Side chains at the interface of a minibinder and a bacterial ATP-binding protein

A methionine on a loop of the target, a bacterial ATP-binding protein, meets two different helices of a 63-residue minibinder. The wider site mixes aromatic rings and leucines with charged side chains. All structures and binding effects here are computed rather than measured, so they may be mistaken.

Target sequence: MEKVIMSWSGGKDSAMALYTILGAGQYAVAALLTTVTEGYDRISMHGVRRSLLEEQSRSLDIPVEKIYISQKSSNEEYEARLKEKLLFYRQRGVSSVVIGDIFLEDLRKYREENLAKIGMQGIFPLWKRDTRELARTFINLGFKAVITCVDTQHLGREFAGREFDQQFLSDLPPRVDPCGENGEFHSFVYDGHIFQRPITHQKGEIVLRDSRFCYCDLLPGVG

Starting binder: SDWSDPDDPAALRARGAKLLDEFFAEVGDRLTDAEKEKARQQYRVFQKTGFLDPFARYLAQFE

Folding the sequences together gives this model.
């Protein structure tokens, strides 16, 4: 089997990409790779706590590599830290990174160019798939997820903290992408076929930031 | 709560969103539909990467 790295946000698209790659039967995932904001111990841009990321790693039985960056880091600093981490795996026979991006052409190009600099390739198992079909498949496969952030220009704040289920999809405004690919919302996956056990968690504070982005904090479970 | 710190992970997201809004308010009437869509694509790249400086430089070329 070919060994790969999985780029991991902890959200629905990452989980579907991982499910797809594991189901192909020709890949072994050596590690998850996640960017964490230095000093706040949260996943970059998503805000989910590092401890919950680590519980995902344990339940998937896949180690997680964390890249710590500051919010003041330049692209060059981030790229150097990413390169250093990936070269460690490249030297150990890992030549591909699996990425859950669906349709952002410029992002795919950016990622492929950076990987090529170190002799690595990207694998995009969800590329150009229909996002409503993906969202329904995610639910029908038994995955469970909580909405951790909404952009109130697209969704009401009441969607933050909801379960990603059939009712959530039914309640979405027609213009909102069902997978949130335009930044409409983000999610945290806490259960599904590839997880050995559900990730225990508690819904915490719901906070409206900058009169626009509404977050639902998630706390580690106690049991 | 760490959500109230101006340097927390949410602050970067808000800065990028504001930059796009100001860009369209200032130059939007001078842009083609294709240029508007490209700017939105670059904003979505920022959302996925967190890289504000490349996004800001892309927008600055229209000033």
């Amino acid at each position: 089997m070919e060994k790969v790295i999985m780029s991991w946000s902890g959200g629905k698209d990452s989980a579907m990409a991982l499910y797809t790659i594991l189901g192909a039967g020709q890949y072994a995932v050596a590690a998850l790779l996640t960017t964490v904001t230095e000093g706040y111990d949260r996943i970059s841009m998503h805000g989910v706590r590092r401890s919950l990321l680590e519980e995902q790693s344990r339940s998937l039985d896949i180690p997680v590599e964390k890249i710590y960056i500051s919010q003041k880091s330049s692209n060059e600093e981030y790229e150097a830290r990413l390169k250093e981490k990936l070269l460690f795996y490249r030297q150990r026979g890992v030549s591909s990174v699996v990425i859950g991006d669906i349709f952002l052409e410029d992002l795919r190009k950016y990622r492929e160019e950076n990987l090529a600099k170190i002799g690595m390739q990207g694998i995009f198992p969800l590329w150009k798939r229909d996002t409503r079909e993906l969202a329904r498949t995610f639910i029908n496969l038994g995955f469970k997820a909580v909405i951790t952030c909404v952009d109130t220009q697209h969704l009401g704040r009441e969607f933050a903290g909801r379960e990603f289920d059939q009712q959530f999809l039914s309640d979405l405004p027609p213009r909102v992408d069902p997978c949130g690919e335009n930044g409409e919302f983000h999610s945290f996956v806490y259960d599904g076929h590839i997880f050995q056990r559900p990730i225990t968690h508690q819904k915490g504070e719901i906070v409206l930031r900058d009169s626009r982005f509404c977050y639902c904090d998630l706390l580690p479970g106690v049991g | 709560s760490d959500w109230s710190d101006p340097d927390d992970p949410a602050a970067l997201r808000a800065r990028g969103a504001k930059l796009l809004d100001e860009f369209f308010a200032e130059v939007g009437d001078r842009l083609t539909d294709a240029e508007k869509e490209k700017a939105r694509q670059q904003y979505r790249v920022f959302q996925k990467t967190g890289f504000l400086d490349p996004f800001a430089r892309y927008l600055a070329q229209f000033e």

Each round makes substitutions in the current lead, the best binder so far, and they are kept only if the variant ranks higher. Residues belong to the binder unless marked as the target's.

Is predicted binding gained or reduced with Ala14Arg and Phe51Tyr? Neither; it is about unchanged. In the first helix, Arg14 adds a salt bridge to the target's Asp210 but approaches its positive Arg209, so attraction and repulsion may cancel. In a loop, Tyr51 keeps phenylalanine's contacts with target Asn75, Tyr78 and Tyr110 and also reaches Glu79.

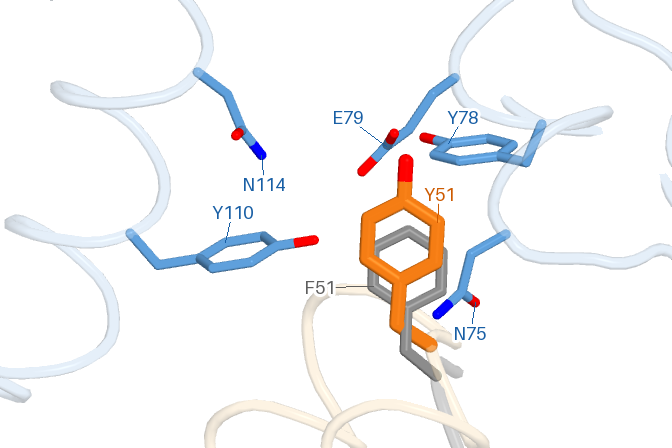
Phe51Tyr, with the old side chain gray, the new one orange, and target residues including Asn75, Tyr78, Glu79 and Tyr110 blue. Only one of the repeated predictions is pictured each time, with dashes for its possible hydrogen bonds; only those that persist from model to model count as bonds in the text.

Do Asp7Asn and Asp8Trp hurt or help modelled binding? Neither. Both lie in the opening loop and lose their backbone hydrogen bonds to target Gln71. Trp8 gives up a salt bridge with target Arg209 but spreads across the target's Thr37, Tyr40 and Gln71, perhaps repaying the lost polar contacts with packing.

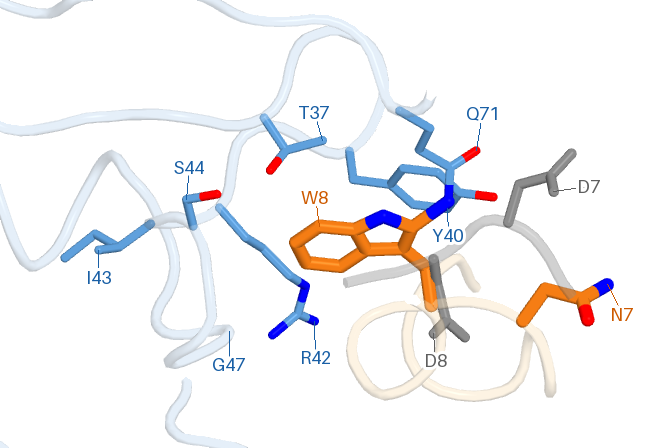
Asp7Asn and Asp8Trp near target Thr37, Tyr40 and Gln71.

Is the variant with Ala14Lys and Ala17Leu predicted to be a stronger or weaker binder than the current lead? Weaker. The alanines rest against target Asp210 and Phe213, respectively. Two longer side chains might crowd this face of the helix, but the variant cannot be placed reliably enough to tell.

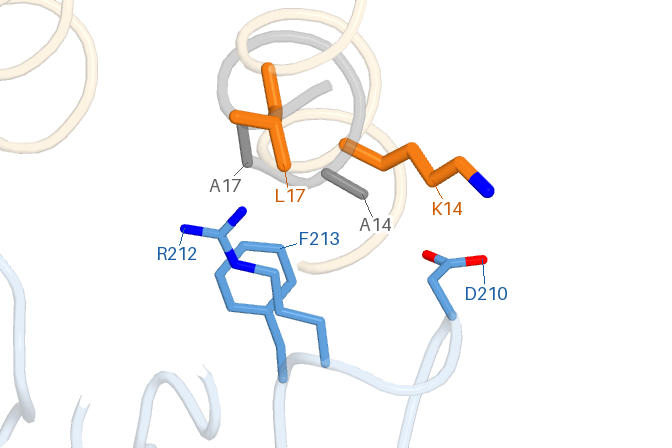
Ala14Lys and Ala17Leu beside target Asp210, Arg212 and Phe213.

After Trp3Asp and Phe46Val, is the binder expected to attach better than before? No, less well. Trp3 lies against the target's Arg42, Val207 and Tyr215, while Phe46, in the second helix, touches target Met45. The new arrangement is uncertain, and the loss of either ring could contribute.

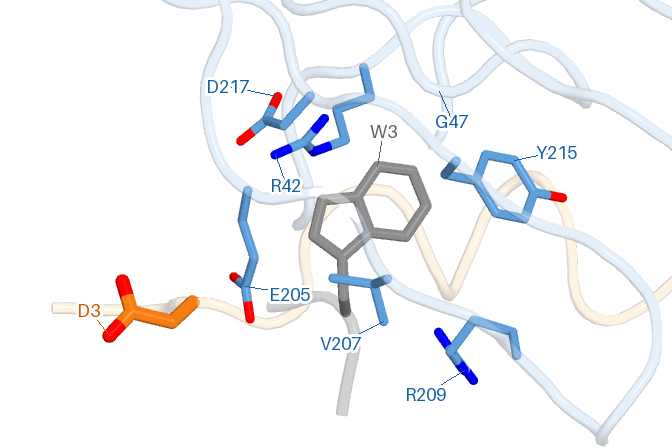
Trp3Asp, with the variant laid onto the earlier pose, near target Arg42, Val207 and Tyr215.

Do Asp2Glu and Lys48Ser raise or lower predicted binding? Neither; it holds level. Glu2 preserves the salt bridge to target Arg42. Ser48 loses lysine's contact with target Leu104 and its pairing with target Glu181, but stays against the target's Leu107 and hydrogen-bonds to its Arg111, which may compensate.

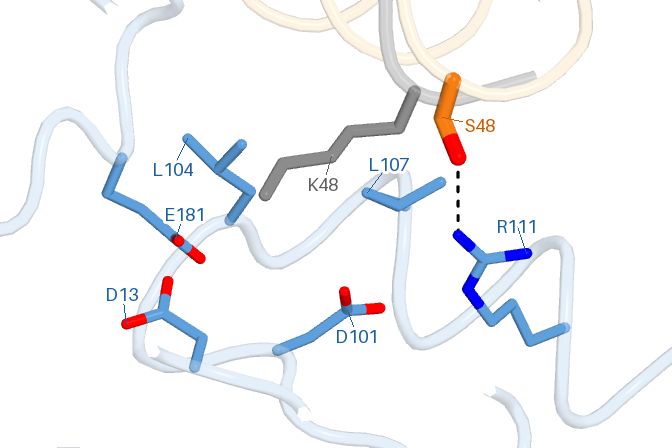
Lys48Ser among target Leu104, Leu107, Arg111 and Glu181.

Are Ser1Lys and Trp3Thr expected to hurt or help binding? Neither. Ser1's hydrogen bond to target Glu205 disappears, as do all of Trp3's contacts, and neither replacement settles against the target. The contacts do not explain why this costs so little.

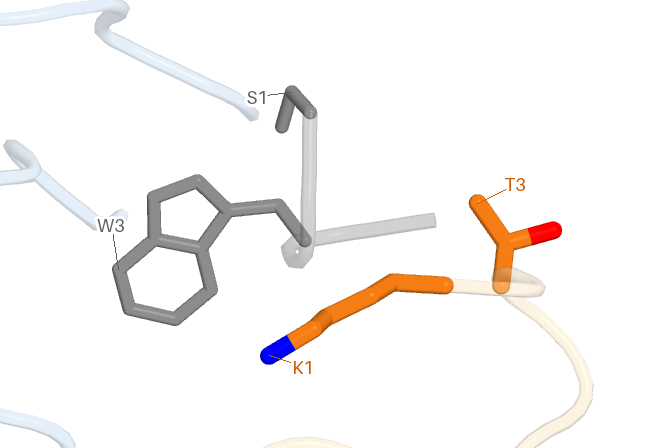
Trp3Thr and Ser1Lys, with the old binder laid onto the new pose.

Do Ala14Ser and Thr49Leu make a stronger or weaker predicted binder? Stronger, and this variant becomes the current lead. Ser14 stays small while adding a hydrogen bond to target Asp210 and contact with target Phe213. In the second helix, Thr49 only grazes target Leu107, whereas Leu49 nestles against the target's Leu107 and Tyr110. A hydroxyl suits the carboxylate and a hydrocarbon suits the nonpolar patch, so either change could account for the gain.

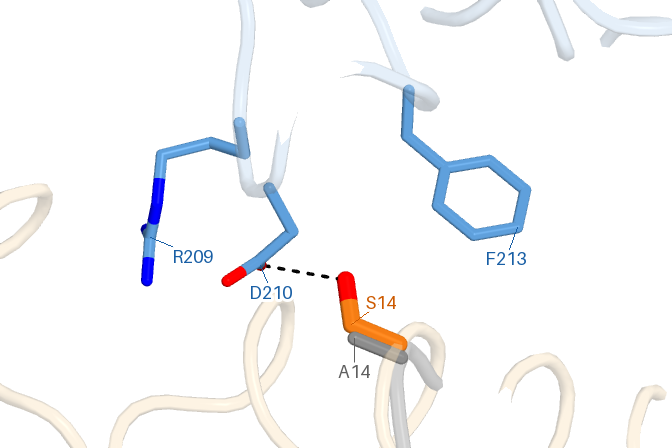
Ala14Ser beside target Arg209, Asp210 and Phe213.

With Ala11Ile and Asp21Pro, does the modelled binder attach better? No, far less well, and its position is uncertain. In the lead, Ala11 only brushes target Arg209, and Asp21 pairs with target Arg212. Proline removes that charge and lacks the backbone hydrogen a helix relies on, so it may distort the first helix, though the bulkier Ile11 could also matter.

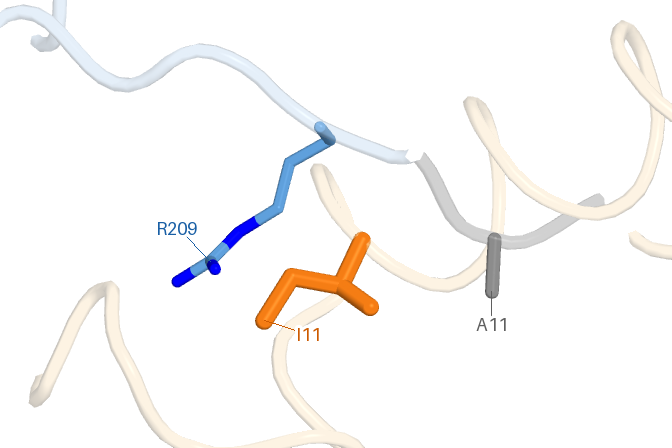
Ala11Ile near target Arg209.

Is computed binding gained or reduced with Pro9Gln and Asp21Gln? Greatly reduced, with no dependable model of the complex. Pro9 starts the first helix against target Thr37 and Tyr40, and its rigid ring may help shape that junction. Gln21 cannot form a salt bridge with target Arg212, but that bridge also vanishes in the second round without cost, which casts some suspicion on Pro9Gln.

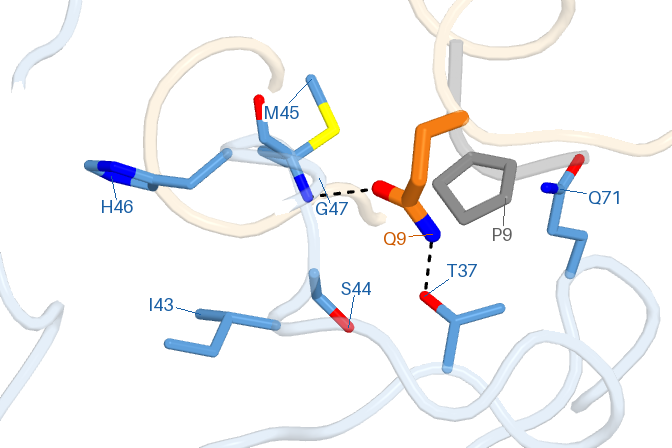
Pro9Gln near target Thr37, Ser44, Met45 and Gln71.

Do Asp7Glu and Gln42Asn help or hurt predicted binding? They hurt. Glu7 keeps the backbone hydrogen bond to target Gln71 and adds one to target Tyr40. In the second helix, Asn42 is a carbon shorter than glutamine and loses the hydrogen bond to target Asp106, making lost reach the likelier explanation.

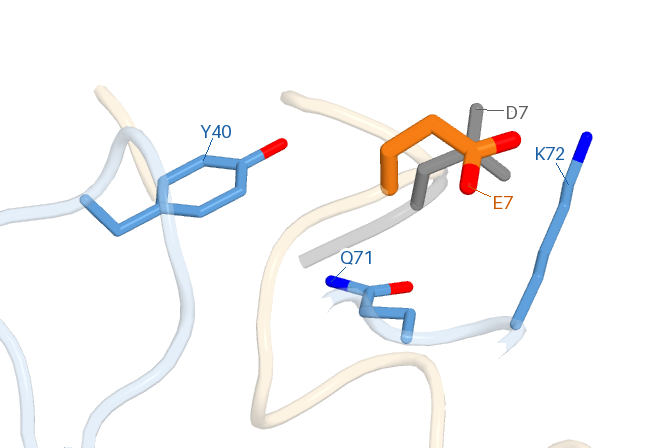
Asp7Glu beside target Tyr40, Gln71 and Lys72.

Is the variant with Val45Asn and Leu49Trp expected to bind more strongly or more weakly? Far more weakly. Val45 and Leu49 both cover target Leu107, and Leu49 also meets target Tyr110. A polar amide and a much larger ring may fit this patch poorly, though there is no trustworthy structure to show it.

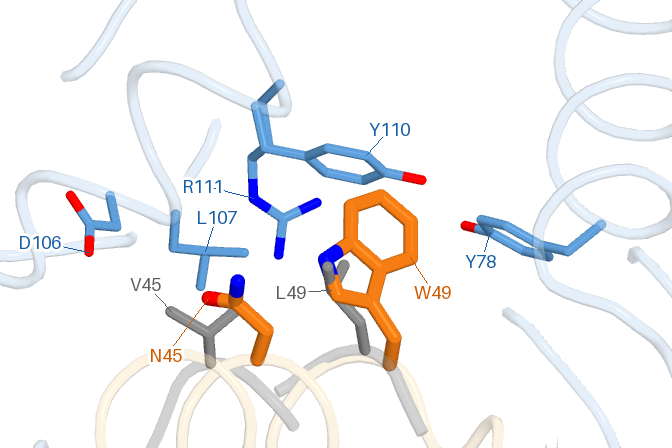
Leu49Trp and Val45Asn near target Asp106, Leu107 and Tyr110.

After Gln42Asp and Phe51Leu, is attachment predicted to improve? No, it is much poorer, and the binder finds no clear placement. Asp42 puts a negative charge where glutamine hydrogen-bonds to target Asp106, so repulsion is plausible. Leu51 also removes the ring that lies against target Asn75, Tyr78 and Tyr110.

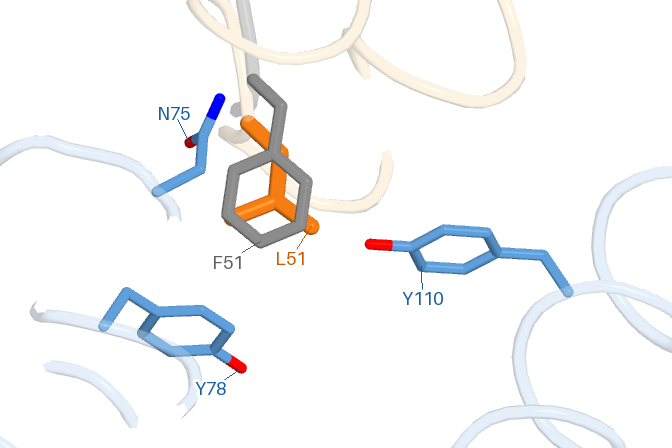
Phe51Leu among target Asn75, Tyr78 and Tyr110.

Is modelled binding gained or reduced with Asp8Ala and Ser14Thr? Probably reduced. Ala8 still touches the target's Tyr40 but loses the salt bridge to its Arg209 and the backbone hydrogen bond to its Gln71. Thr14 has a hydroxyl, yet no longer hydrogen-bonds to target Asp210 or touches target Phe213, perhaps because its extra methyl changes its orientation.

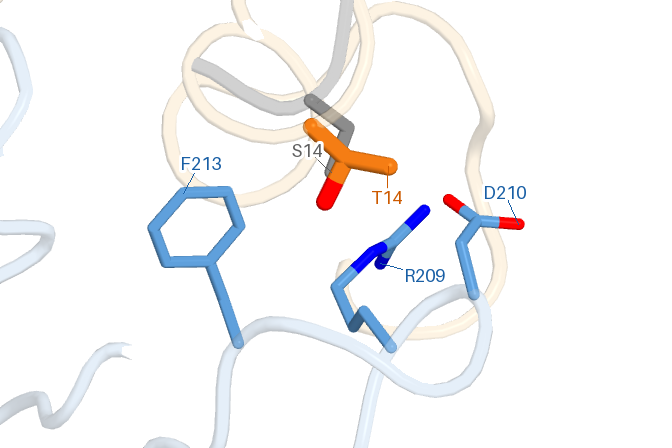
Ser14Thr beside target Arg209, Asp210 and Phe213.

Do Trp3Asn and Asp8Phe hurt or help computed binding? They hurt badly. Asn3 leaves the target's Arg42, Val207 and Tyr215 for its Tyr40, and Phe8 trades polar bonds for packing against target Thr37, Tyr40 and Gln71. Asp2 and Pro9 lose their contacts too. Since Thr3 and Trp8 are tolerated in separate earlier rounds, the trouble may come from disturbing both parts of the loop at once.

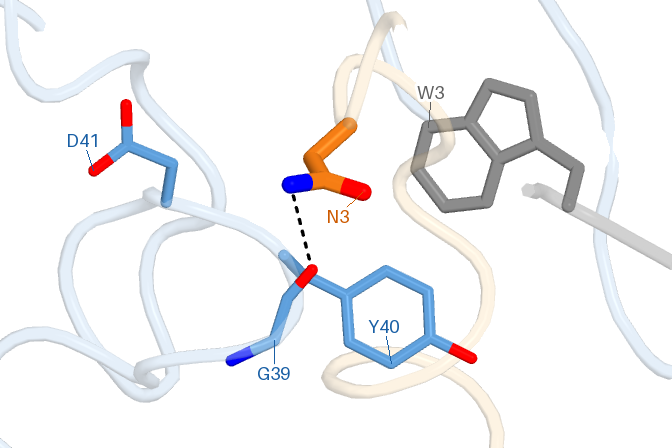
Trp3Asn, with the old binder laid onto the new pose, near target Gly39, Tyr40 and Asp41.

Do Asp2Pro and Ala17Met give a stronger or weaker predicted binder? Neither; it is about on par with the current lead. Pro2 gives up the salt bridge to target Arg42, and Asp21 loses its own to target Arg212. Met17 touches the target's Arg212 and Phe213 just as alanine does, suggesting room for a flexible side chain.

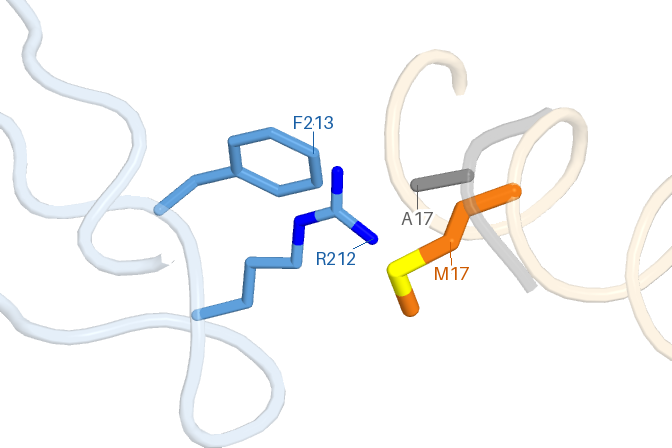
Ala17Met beside target Arg212 and Phe213.

After Val45Lys and Phe51Met, is the binder expected to hold on better? No, about as before. Position 45 shifts from the target's Leu107 to its Tyr110, possibly using lysine's hydrocarbon stem. Met51 keeps the contacts with target Asn75, Tyr78 and Tyr110, so an aromatic ring seems optional there.

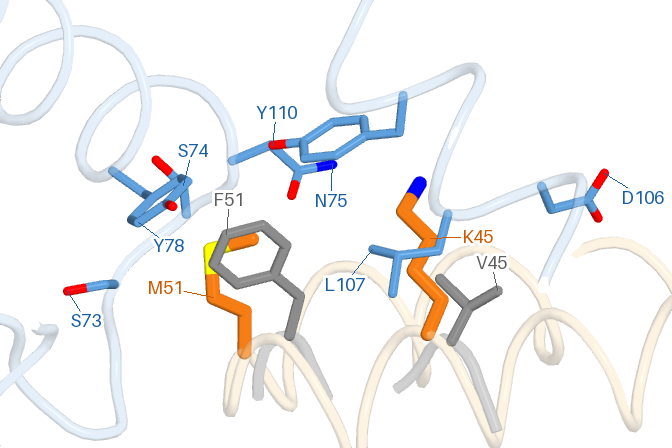
Phe51Met and Val45Lys near target Asn75, Tyr78, Leu107 and Tyr110.

Does predicted binding rise or fall with Asp2Ser and Tyr43Gly? It falls sharply. Ser2 replaces the salt bridge to target Arg42 with a hydrogen bond, a mild change where even proline is tolerated. Tyr43 only skims target Arg212 and Phe213, and Gly43 makes no lasting contact. The interface explains little here; glycine may instead loosen the second helix or the binder's core.

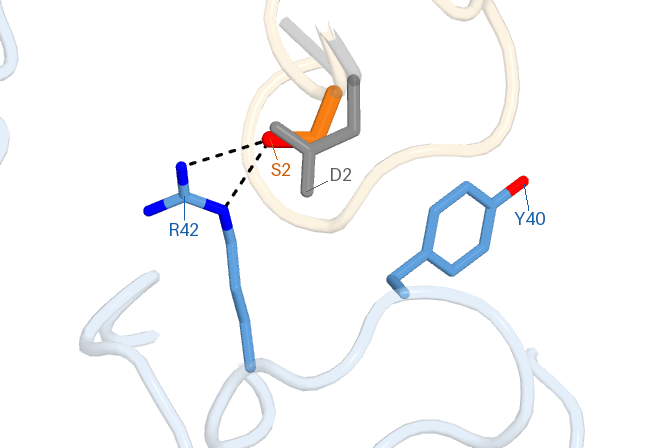
Asp2Ser beside target Tyr40 and Arg42.

Do Trp3Tyr and Asp8Ser hurt or help predicted binding? They help greatly, and both are kept. Tyr3 retains tryptophan's packing against target Arg42, Val207 and Tyr215 and the backbone hydrogen bond to target Arg209. It adds a hydrogen bond to the target's Arg42 and contact with its Asp217, so a ring with a polar tip seems to suit this partly charged surface. Ser8 loses the salt bridge to target Arg209, but makes backbone hydrogen bonds to target Tyr40 as well as Gln71. The two contributions cannot be separated.

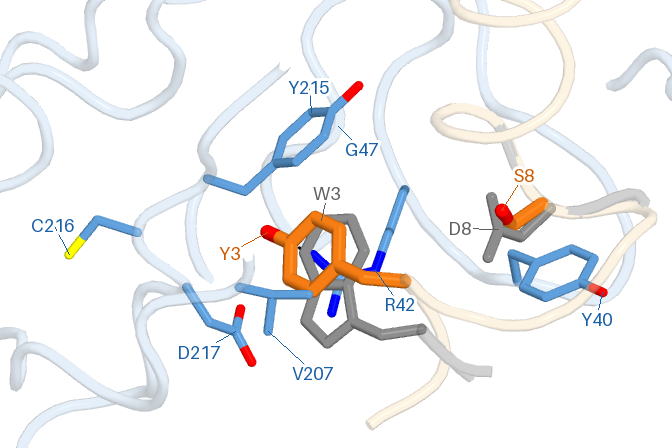
Trp3Tyr and Asp8Ser among target Tyr40, Arg42, Val207, Tyr215 and Asp217.

The best design overall carries Trp3Tyr, Asp8Ser, Ala14Ser and Thr49Leu, and is predicted to bind far better than the start.

Final binder: SDYSDPDSPAALRSRGAKLLDEFFAEVGDRLTDAEKEKARQQYRVFQKLGFLDPFARYLAQFE

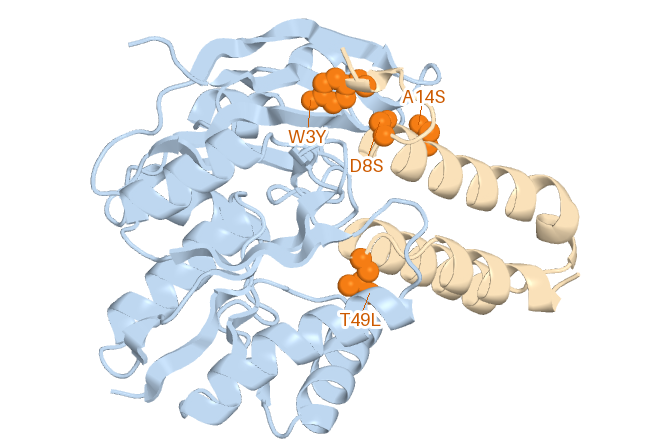
The final complex, with the target pale blue, the binder pale orange, and side chains that differ from the start as orange spheres.

In the opening loop, the predictions favor tyrosine at position 3, against target Arg42, Val207 and Tyr215, together with serine at 8 beside target Tyr40. In the helices, they favor serine at 14 for target Asp210 together with leucine at 49 for target Leu107 and Tyr110, and a glutamine at 42 long enough to reach target Asp106. Leu12, Arg13 and Phe46 engage target Met45, and Arg13 also hydrogen-bonds to target His186 and Tyr215, although positions 12 and 13 are untested. Position 51 accepts phenylalanine, tyrosine or methionine, and the salt bridges from positions 2, 8 and 48 appear dispensable.

Because the substitutions come in pairs, the cautions are inferences. The predictions favor keeping Pro9, Tyr43 and Phe46, and avoiding new prolines or glycines within helices, a short or acidic residue at 42, asparagine at 45 combined with a bulky ring at 49, and asparagine at 3 combined with phenylalanine at 8.